The target is a bacterial BolA family transcriptional regulator.

Target sequence: MDPTVIEERLREAFPEADVRLRDLTGTRDHWGCTVISKAFEGLGLVRRHQAVYACLNDLMAGDSAPIHALQLNTLTPSEAQKEA

Starting minibinder sequence: SPAARNPVPVDYSRMSPEELRRMARDIAEDARELGITRLPVAFMRPSGEGPSVAELQRVLSEEPDLDFRFLGYDAFGNPVLELIVPPAQ

Modelled complex:
């Protein structure tokens, strides 16, 4: 699928977020996605995961889903700075 | 299964053993608060660097109050372990 669909969904849910997408296999259905957002401050990884998957869930449903696999990394801006 | 499609992702590639154990405890606390009794977790090393799967499992086994069951590997080759959280008493 076109990566802009994923990016637009994430920016609607997290308007201030820095969204970084990678096509991990070249097949446009196995995505690496890093979301950097202040909305994750004070949230553990489970809650961050739930928030991101809620906006992408219909794109991952079913055997022919446009997102077949998603490798997600959810960071606060502070956490992202430490990794840089 | 549908339950295994969306494991919680953890990048553990740069975590010390103590950081890994603390992260596992934090995940378990979240799951307990949310009422989740079985939580699949995908343990990622995006660069391929960091502790091996065997080291990961050994470090997690050092937490006597946590119970992880190996489920296999996801589509990216990450080990997926299921955290089993007892219901609140």
């Amino acid at each position: 699928m076109d990566p802009t669909v994923i990016e637009e969904r994430l920016r609607e849910a997290f308007p201030e977020a820095d969204v970084r997408l990678r096509d991990l296999t070249g097949t446009r259905d196995h995505w690496g996605c890093t979301v950097i957002s202040k909305a994750f401050e004070g949230l553990g990884l489970v809650r961050r995961h739930q928030a991101v998957y809620a906006c992408l869930n219909d794109l991952m449903a079913g055997d022919s889903a446009p997102i077949h696999a998603l490798q997600l990394n959810t960071l606060t801006p502070s956490e992202a700075q430490k990794e840089a | 299964s549908p339950a295994a499609r969306n494991p919680v992702p953890v990048d553990y590639s740069r975590m010390s053993p103590e950081e890994l154990r603390r992260m596992a405890r934090d995940i378990a606390e979240d799951a307990r608060e949310l009422g989740i009794t079985r939580l699949p977790v995908a343990f990622m090393r995006p660069s391929g660097e960091g502790p091996s799967v065997a080291e990961l499992q050994r470090v997690l086994s050092e937490e006597p109050d946590l119970d992880f069951r190996f489920l296999g590997y996801d589509a990216f080759g990450n080990p997926v372990l299921e955290l089993i959280v007892p219901p609140a008493q």

All structures and changes in binding described here come from computation, not from experiment.

## Mutant 1: first helix and second strand

With E33W, L34A and M44E, predicted binding is reduced relative to the start. Originally, binder Glu33 forms a salt bridge with target Arg47, binder Leu34 rests against that arginine, and binder Met44 meets target Gln71. The mutant cannot be placed reliably on the target. Removing both an opposite charge and a hydrophobic neighbour from Arg47 may hurt, but no substitution is isolated.

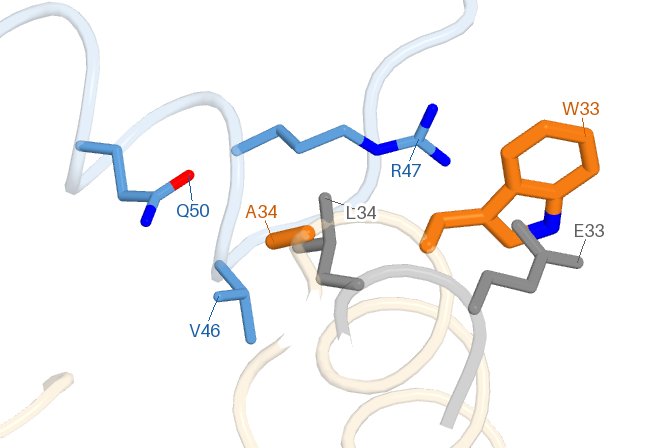
L34A and E33W near target Val46, Arg47 and Gln50, with old side chains in gray, new ones in orange and target residues in blue. Each close-up shows one of several predicted models, with close polar atoms joined by dashes; the discussion ignores those that don't recur across predictions.

## Mutant 2: two arginines and a leucine

The combination R5W, R14E and L39V scores below the starting design. Binder loop residues Arg5 and Arg14 graze the target, the first at Met60 and Ala61 and the second at Glu83, whereas their replacements make no lasting contact. Binder position 39 still brushes target Val46. Elsewhere, binder Phe76 loses target Leu70, while binder Asp30 gains hydrogen bonds to the target backbone. These mixed changes do not clearly explain the result.

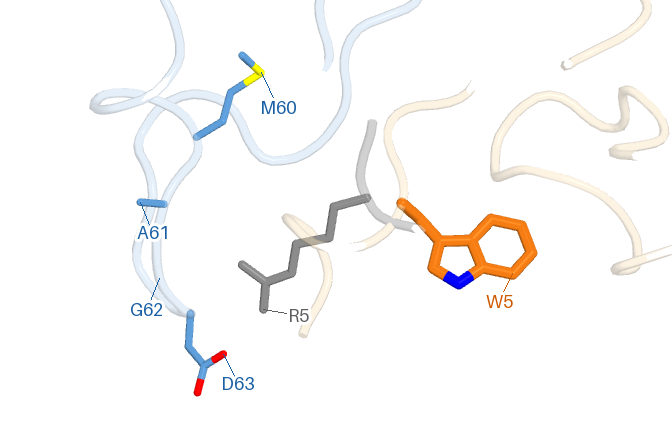
R5W beside target Met60, Ala61, Gly62 and Asp63.

## Mutant 3: positions 8 and 34

Pairing V8I with L34Y gives a mutant far inferior to the start by the score. Val8, in the binder's first strand, nestles against target Leu45, Val46 and His49, and binder Leu34 lies along target Arg47. Both replacements are larger, so crowding is plausible, though there is no dependable model of the complex to confirm it.

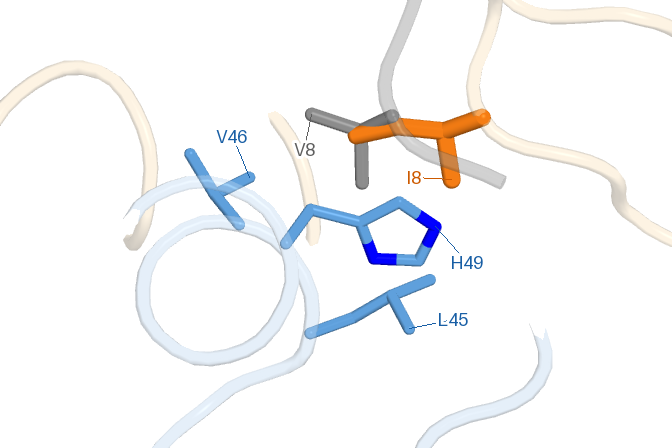
V8I with target Leu45, Val46 and His49.

## Mutant 4: rings on two strands

The V8Y and M44H mutant is predicted to bind much more weakly than the start. Its position on the target is uncertain. Tyrosine may be too bulky for the helical patch that binder Val8 occupies, and histidine may not reproduce the fit of the flexible binder Met44 against target Gln71.

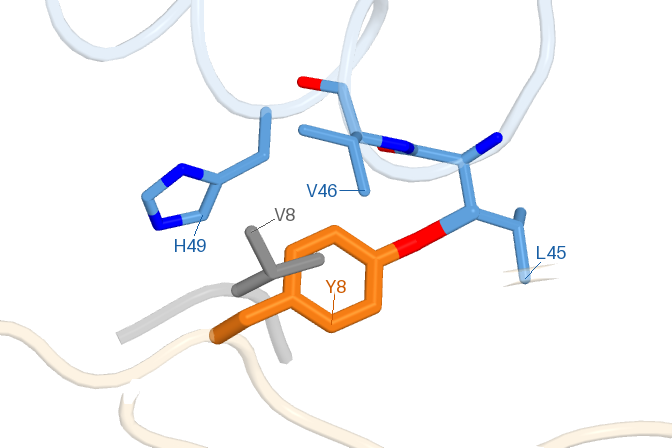
V8Y with target Leu45, Val46 and His49.

## Mutant 5: positions 5 and 30

With R5T and D30E, the binder outperforms the start in silico and becomes the best design so far. Asp30, in the binder's first helix, touches target Val46 and forms a salt bridge with target Arg47. Glu30 keeps both interactions, adds close contact with target Gly44 and Arg47, and hydrogen-bonds to the backbone of target Leu45, Val46 and Arg47. Binder Leu34 now also reaches Val46.

Backbone NH groups at the beginning of a helix are natural partners for a carboxylate, and glutamate's extra methylene probably brings it within easier reach of them. Binder Thr5 has no persistent contact, although its contribution cannot be separated. Both substitutions carry forward.

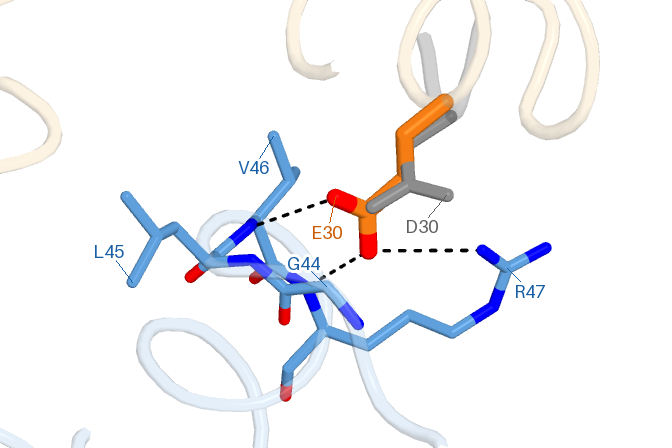
D30E beside target Gly44, Leu45, Val46 and Arg47.

## Mutant 6: two prolines and a methionine

Adding P9N, M23K and P46K greatly improves predicted binding over mutant 5. Binder Pro9, in the first strand, leans on target His49 and Leu72. Asn9 retains the Leu72 contact and hydrogen-bonds to His49 through its own backbone, while the backbone of binder Pro7 gains a hydrogen bond to target Tyr53.

Proline lacks a backbone NH and restricts the chain's shape, so replacing it may let this segment bond more readily. Binder Lys23 only skims target Leu45 and binder Lys46 makes no stable contact, but the gain belongs to the three substitutions together. All are kept in the new best design so far.

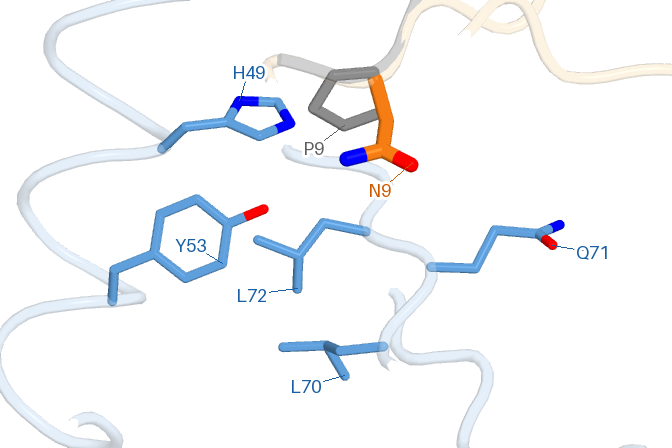
P9N among target His49, Tyr53, Leu70, Gln71 and Leu72.

## Mutant 7: positions 29, 57 and 71

E29R, Q57N and L71K leave predicted binding essentially unchanged from mutant 6. These binder positions, in the first helix, second helix and third strand, do not engage the target before or after, which probably explains their tolerance. The substitutions are not retained.

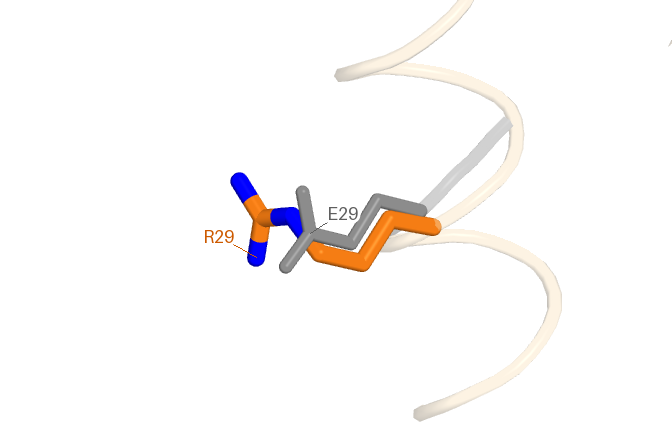
E29R, with no target residue near enough to draw.

## Mutant 8: positions 30 and 34

The E30R and L34I mutant scores far below the best design so far. The binder sits differently, and neither new residue holds on to the target. Arginine at binder position 30 cannot accept hydrogen bonds from backbone NH groups and would face the like charge of target Arg47. That is a likely cause, though the branched binder Ile34 may also fit poorly.

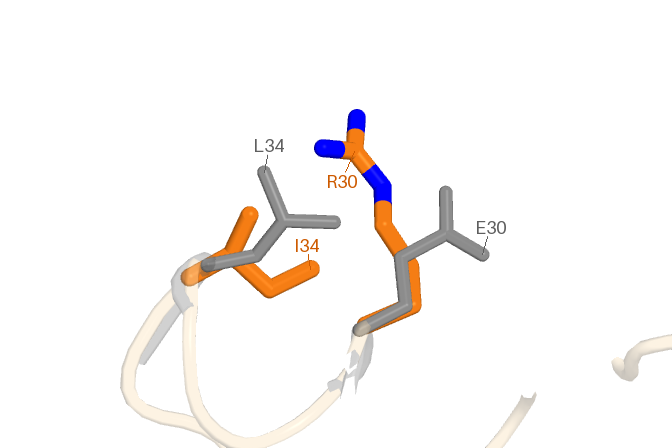
E30R and L34I, with the previous binder superposed on the mutant's pose and no target residue in range.

## Mutant 9: strand, helix and loop

With V8T, E30W and F76M, predicted binding is sharply reduced from that of mutant 6. The modelled binding arrangement changes, and all three positions lose their contacts. Threonine brings polarity to a largely hydrophobic site, and tryptophan removes the carboxylate. Methionine replaces the ring of binder Phe76, which lies against target Leu24, His30, Ala69, Leu70 and Gln71. Any of these could contribute.

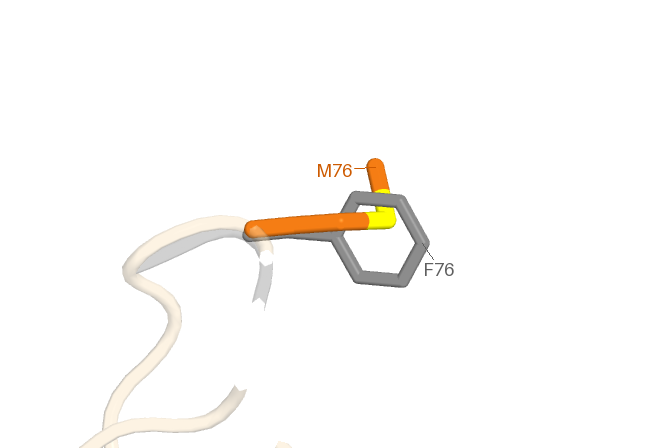
F76M, with the previous binder overlaid on the mutant's pose and no target residue close enough to show.

## Mutant 10: along the first helix

The I27V, E30K and L34S mutant heavily underperforms the best design so far in silico. The binder adopts another orientation, in which these positions no longer meet the target stretch from Leu45 to Arg47. Binder Lys30 reverses the charge, as in mutant 8, while Val27 and Ser34 offer less hydrophobic surface, plausibly compounding the loss.

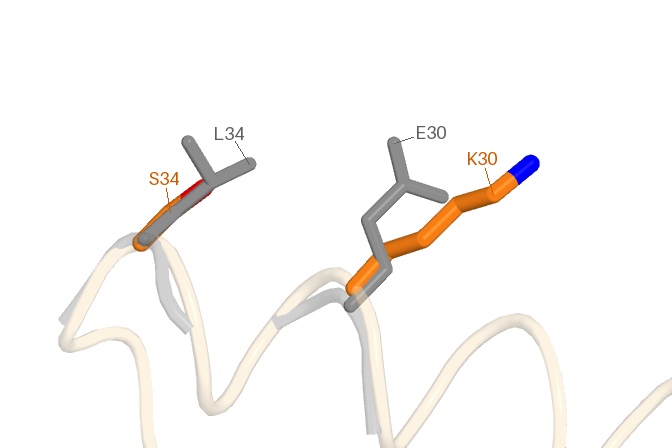
E30K and L34S, with the previous binder aligned to the mutant's pose and no target residue within drawing distance.

## Mutant 11: two acids to arginine

E29R with D67R scores about level with mutant 6 and is set aside. Neither binder position has a regular partner on the target, whichever charge it carries. Reversing the charge at position 29, right beside binder Glu30, thus appears harmless, suggesting that placement matters more than overall charge.

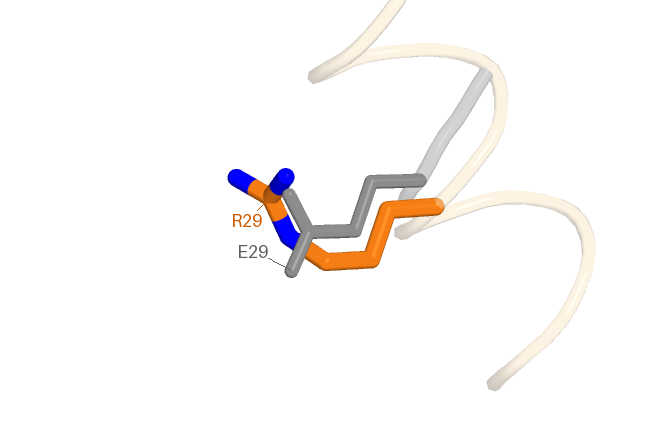
E29R, with no target residue close enough to appear.

## Mutant 12: two loop positions

The N6L and F76S mutant is predicted to bind more weakly than the best design so far. Binder Leu6 touches target Tyr53 just as Asn6 does. Binder Ser76, however, only grazes target Leu24 and Gln71, and a hydrogen bond from binder Asn78 to Gln71 disappears. A small polar side chain probably cannot cover the surface that phenylalanine does.

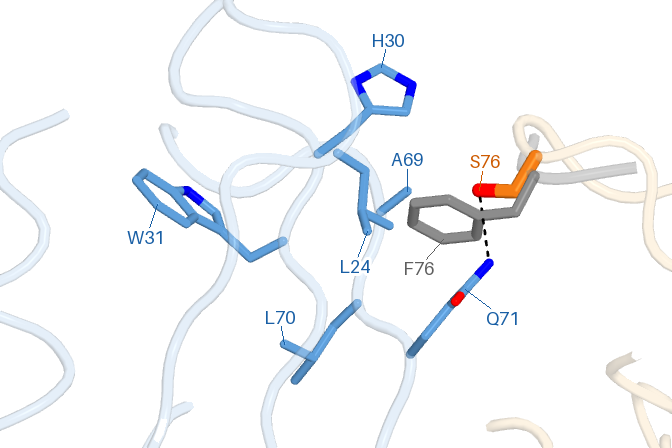
F76S with target Leu24, His30, Trp31, Ala69, Leu70 and Gln71.

## Mutant 13: positions 7, 30 and 44

Together, P7M, E30L and M44Y are far inferior to mutant 6 by the score. No trustworthy placement emerges, so the new contacts are unknown. Leucine cannot supply the salt bridge or side-chain hydrogen bonds of binder Glu30. The other substitutions may additionally disturb binder Pro7's bond to target Tyr53 and binder Met44's contact with target Gln71.

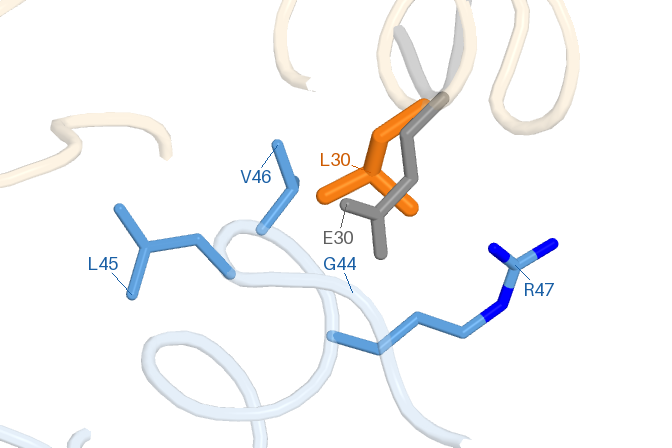
E30L, with the mutant overlaid on the earlier design's pose beside target Gly44, Leu45, Val46 and Arg47.

## Mutant 14: positions 33 and 76

E33L plus F76M scores below the best design so far. Binder Leu33 gives up the salt bridge to target Arg47, and binder Glu30 loses its own bridge to that residue. Binder Met76 still reaches target Leu24, Ala69 and Gln71 but misses His30 and Leu70, and binder Asn78's hydrogen bond is lost. Either region could account for the decline.

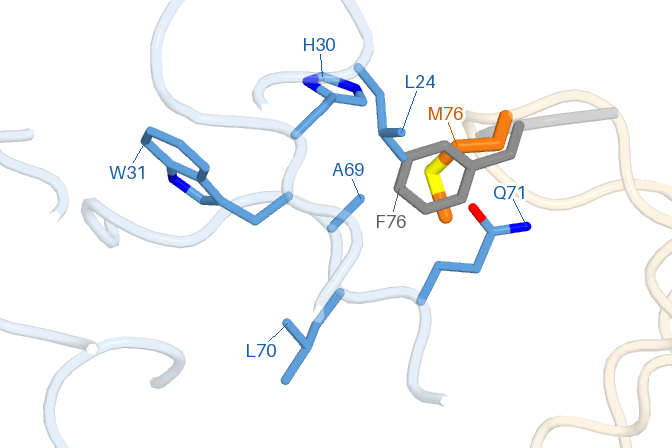
F76M with target Leu24, His30, Trp31, Ala69, Leu70 and Gln71.

## Mutant 15: positions 9 and 53

With N9H and V53D, predicted binding is comparable to that of mutant 6. Binder His9 preserves the backbone hydrogen bond to target His49 and the contact with Leu72. It also touches target Gln71 and bonds to the backbone of Leu70, while binder position 53 stays out of the interface. The extra contacts bring no evident gain, and neither substitution is kept.

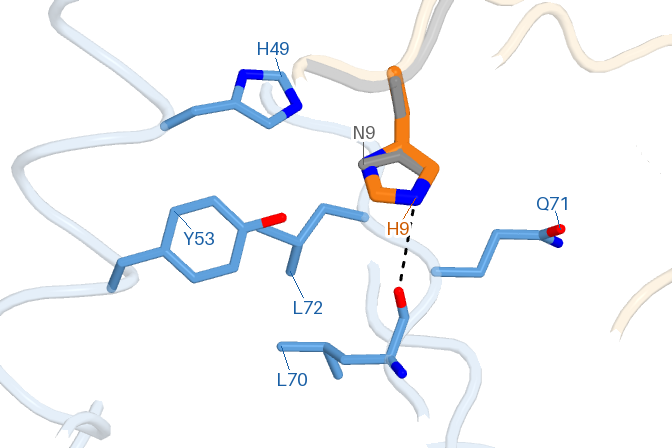
N9H among target His49, Tyr53, Leu70, Gln71 and Leu72.

## Mutant 16: positions 9, 12 and 59

N9H, now with Y12L and V59I, scores on a par with mutant 6, which remains the best design so far. Binder His9 repeats its contacts, and binder positions 12 and 59 form no lasting ones. The similar results for histidine and asparagine suggest that position 9 contributes mainly through its backbone.

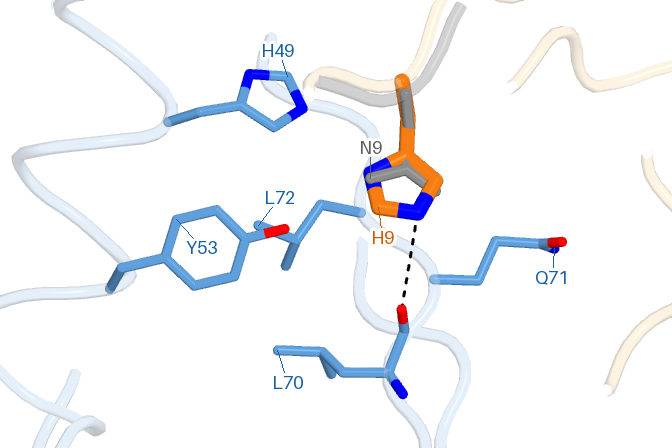
N9H in this mutant, with target His49, Tyr53, Leu70, Gln71 and Leu72.

## Mutant 17: neighbours on the first strand

The V8L and N9D mutant underperforms mutant 6 in silico. Binder Leu8 meets the same target residues as valine. Binder Asp9 keeps the bond to target His49, touches Gln71, and trades packing against Leu72 for a bond to its backbone. However, binder Pro7 and Asn78 lose their hydrogen bonds to target Tyr53 and Gln71, respectively. The added bulk or charge may shift the binder enough to break them.

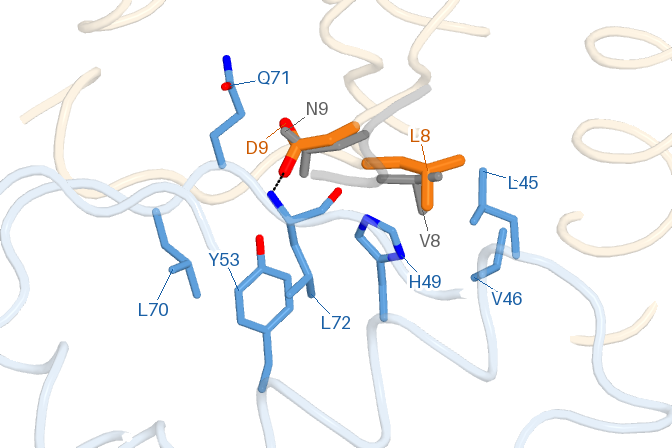
N9D and V8L with target Leu45, Val46, His49, Tyr53, Leu70, Gln71 and Leu72.

## Mutant 18: positions 23, 30 and 33

K23I, E30Q and E33P reduce predicted binding relative to the best design so far. Binder Ile23 makes fuller contact with target Leu45, and binder Gln30 still bonds to the backbone of target Leu45 and Val46. Yet both salt bridges to target Arg47 vanish, along with the bond to its backbone, and binder Leu34 loses Val46. A neutral amide seems only a partial substitute for glutamate, and proline may also distort the binder's helix.

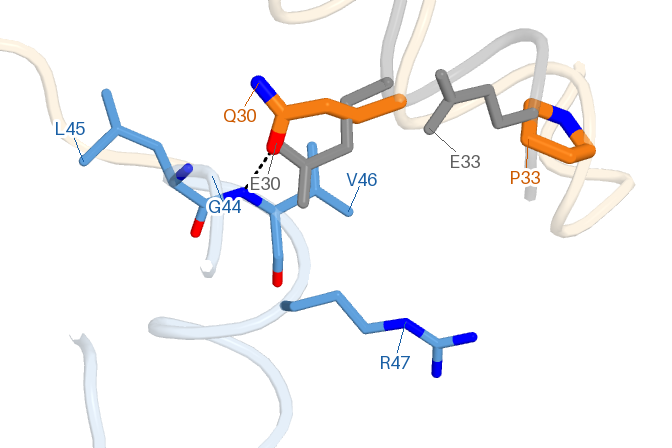
E30Q and E33P beside target Gly44, Leu45, Val46 and Arg47.

## Mutant 19: positions 14, 44 and 76

The R14E, M44A and F76D mutant is predicted to bind far more weakly than mutant 6. Binder Asp76 retains only a glancing contact with target Leu24, and binder Ala44 and Asn78 both lose target Gln71. Binder Glu14 lacks arginine's faint contacts with target Lys82 and Glu83. Stripping the hydrophobic cover around Gln71 is a likely explanation, though the substitutions are not separated.

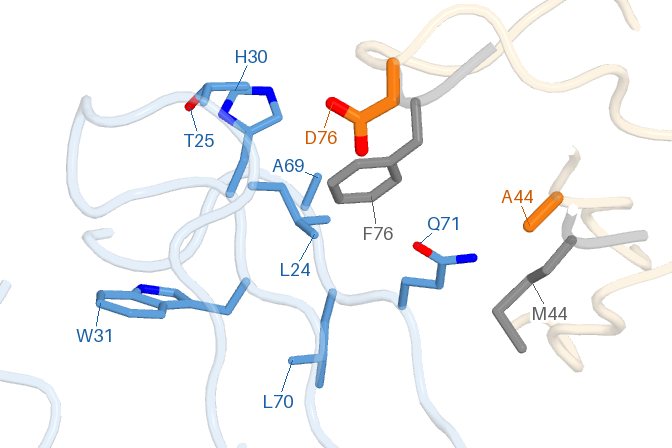
F76D and M44A with target Leu24, Thr25, His30, Trp31, Ala69, Leu70 and Gln71.

## What the predictions favor

The best design overall is mutant 6, which carries R5T, P9N, M23K, D30E and P46K. It scores far above the start, and its interface is modelled with confidence.

Final sequence: SPAATNPVNVDYSRMSPEELRRKARDIAEEARELGITRLPVAFMRKSGEGPSVAELQRVLSEEPDLDFRFLGYDAFGNPVLELIVPPAQ

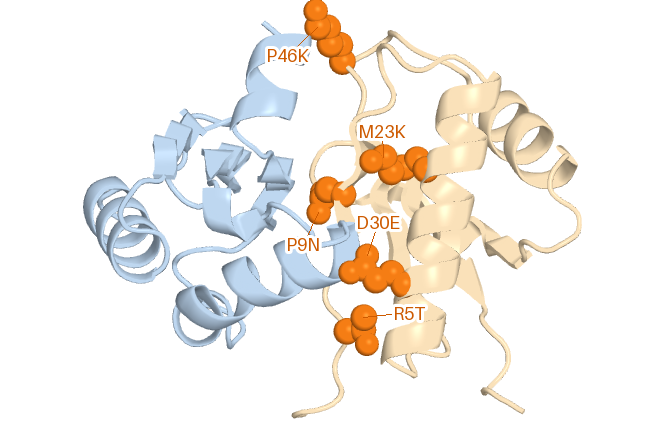
The final complex, with the target in pale blue, the binder in pale orange and side chains that differ from the start as orange spheres.

The predictions favor glutamate at binder position 30, where it reaches both the backbone of target Leu45 to Arg47 and the charge of Arg47. Acidic Glu33 and hydrophobic Leu34 support it from the same binder helix.

Along the binder's first strand, they favor a compact valine at position 8 and a residue at position 9 whose backbone can bond to target His49, with asparagine and histidine performing alike. Just before the strand, binder Asn6 and Pro7 engage target Tyr53. Around target Gln71, the preferred binder residues are aromatic Phe76, flexible hydrophobic Met44 and hydrogen-bonding Asn78.

Because every mutant combines substitutions, these individual preferences remain inferences. Within that limit, the predictions argue against positive or neutral residues at binder position 30, loss of the acid at 33, larger side chains at 8, proline at 9, and smaller or polar replacements for Phe76.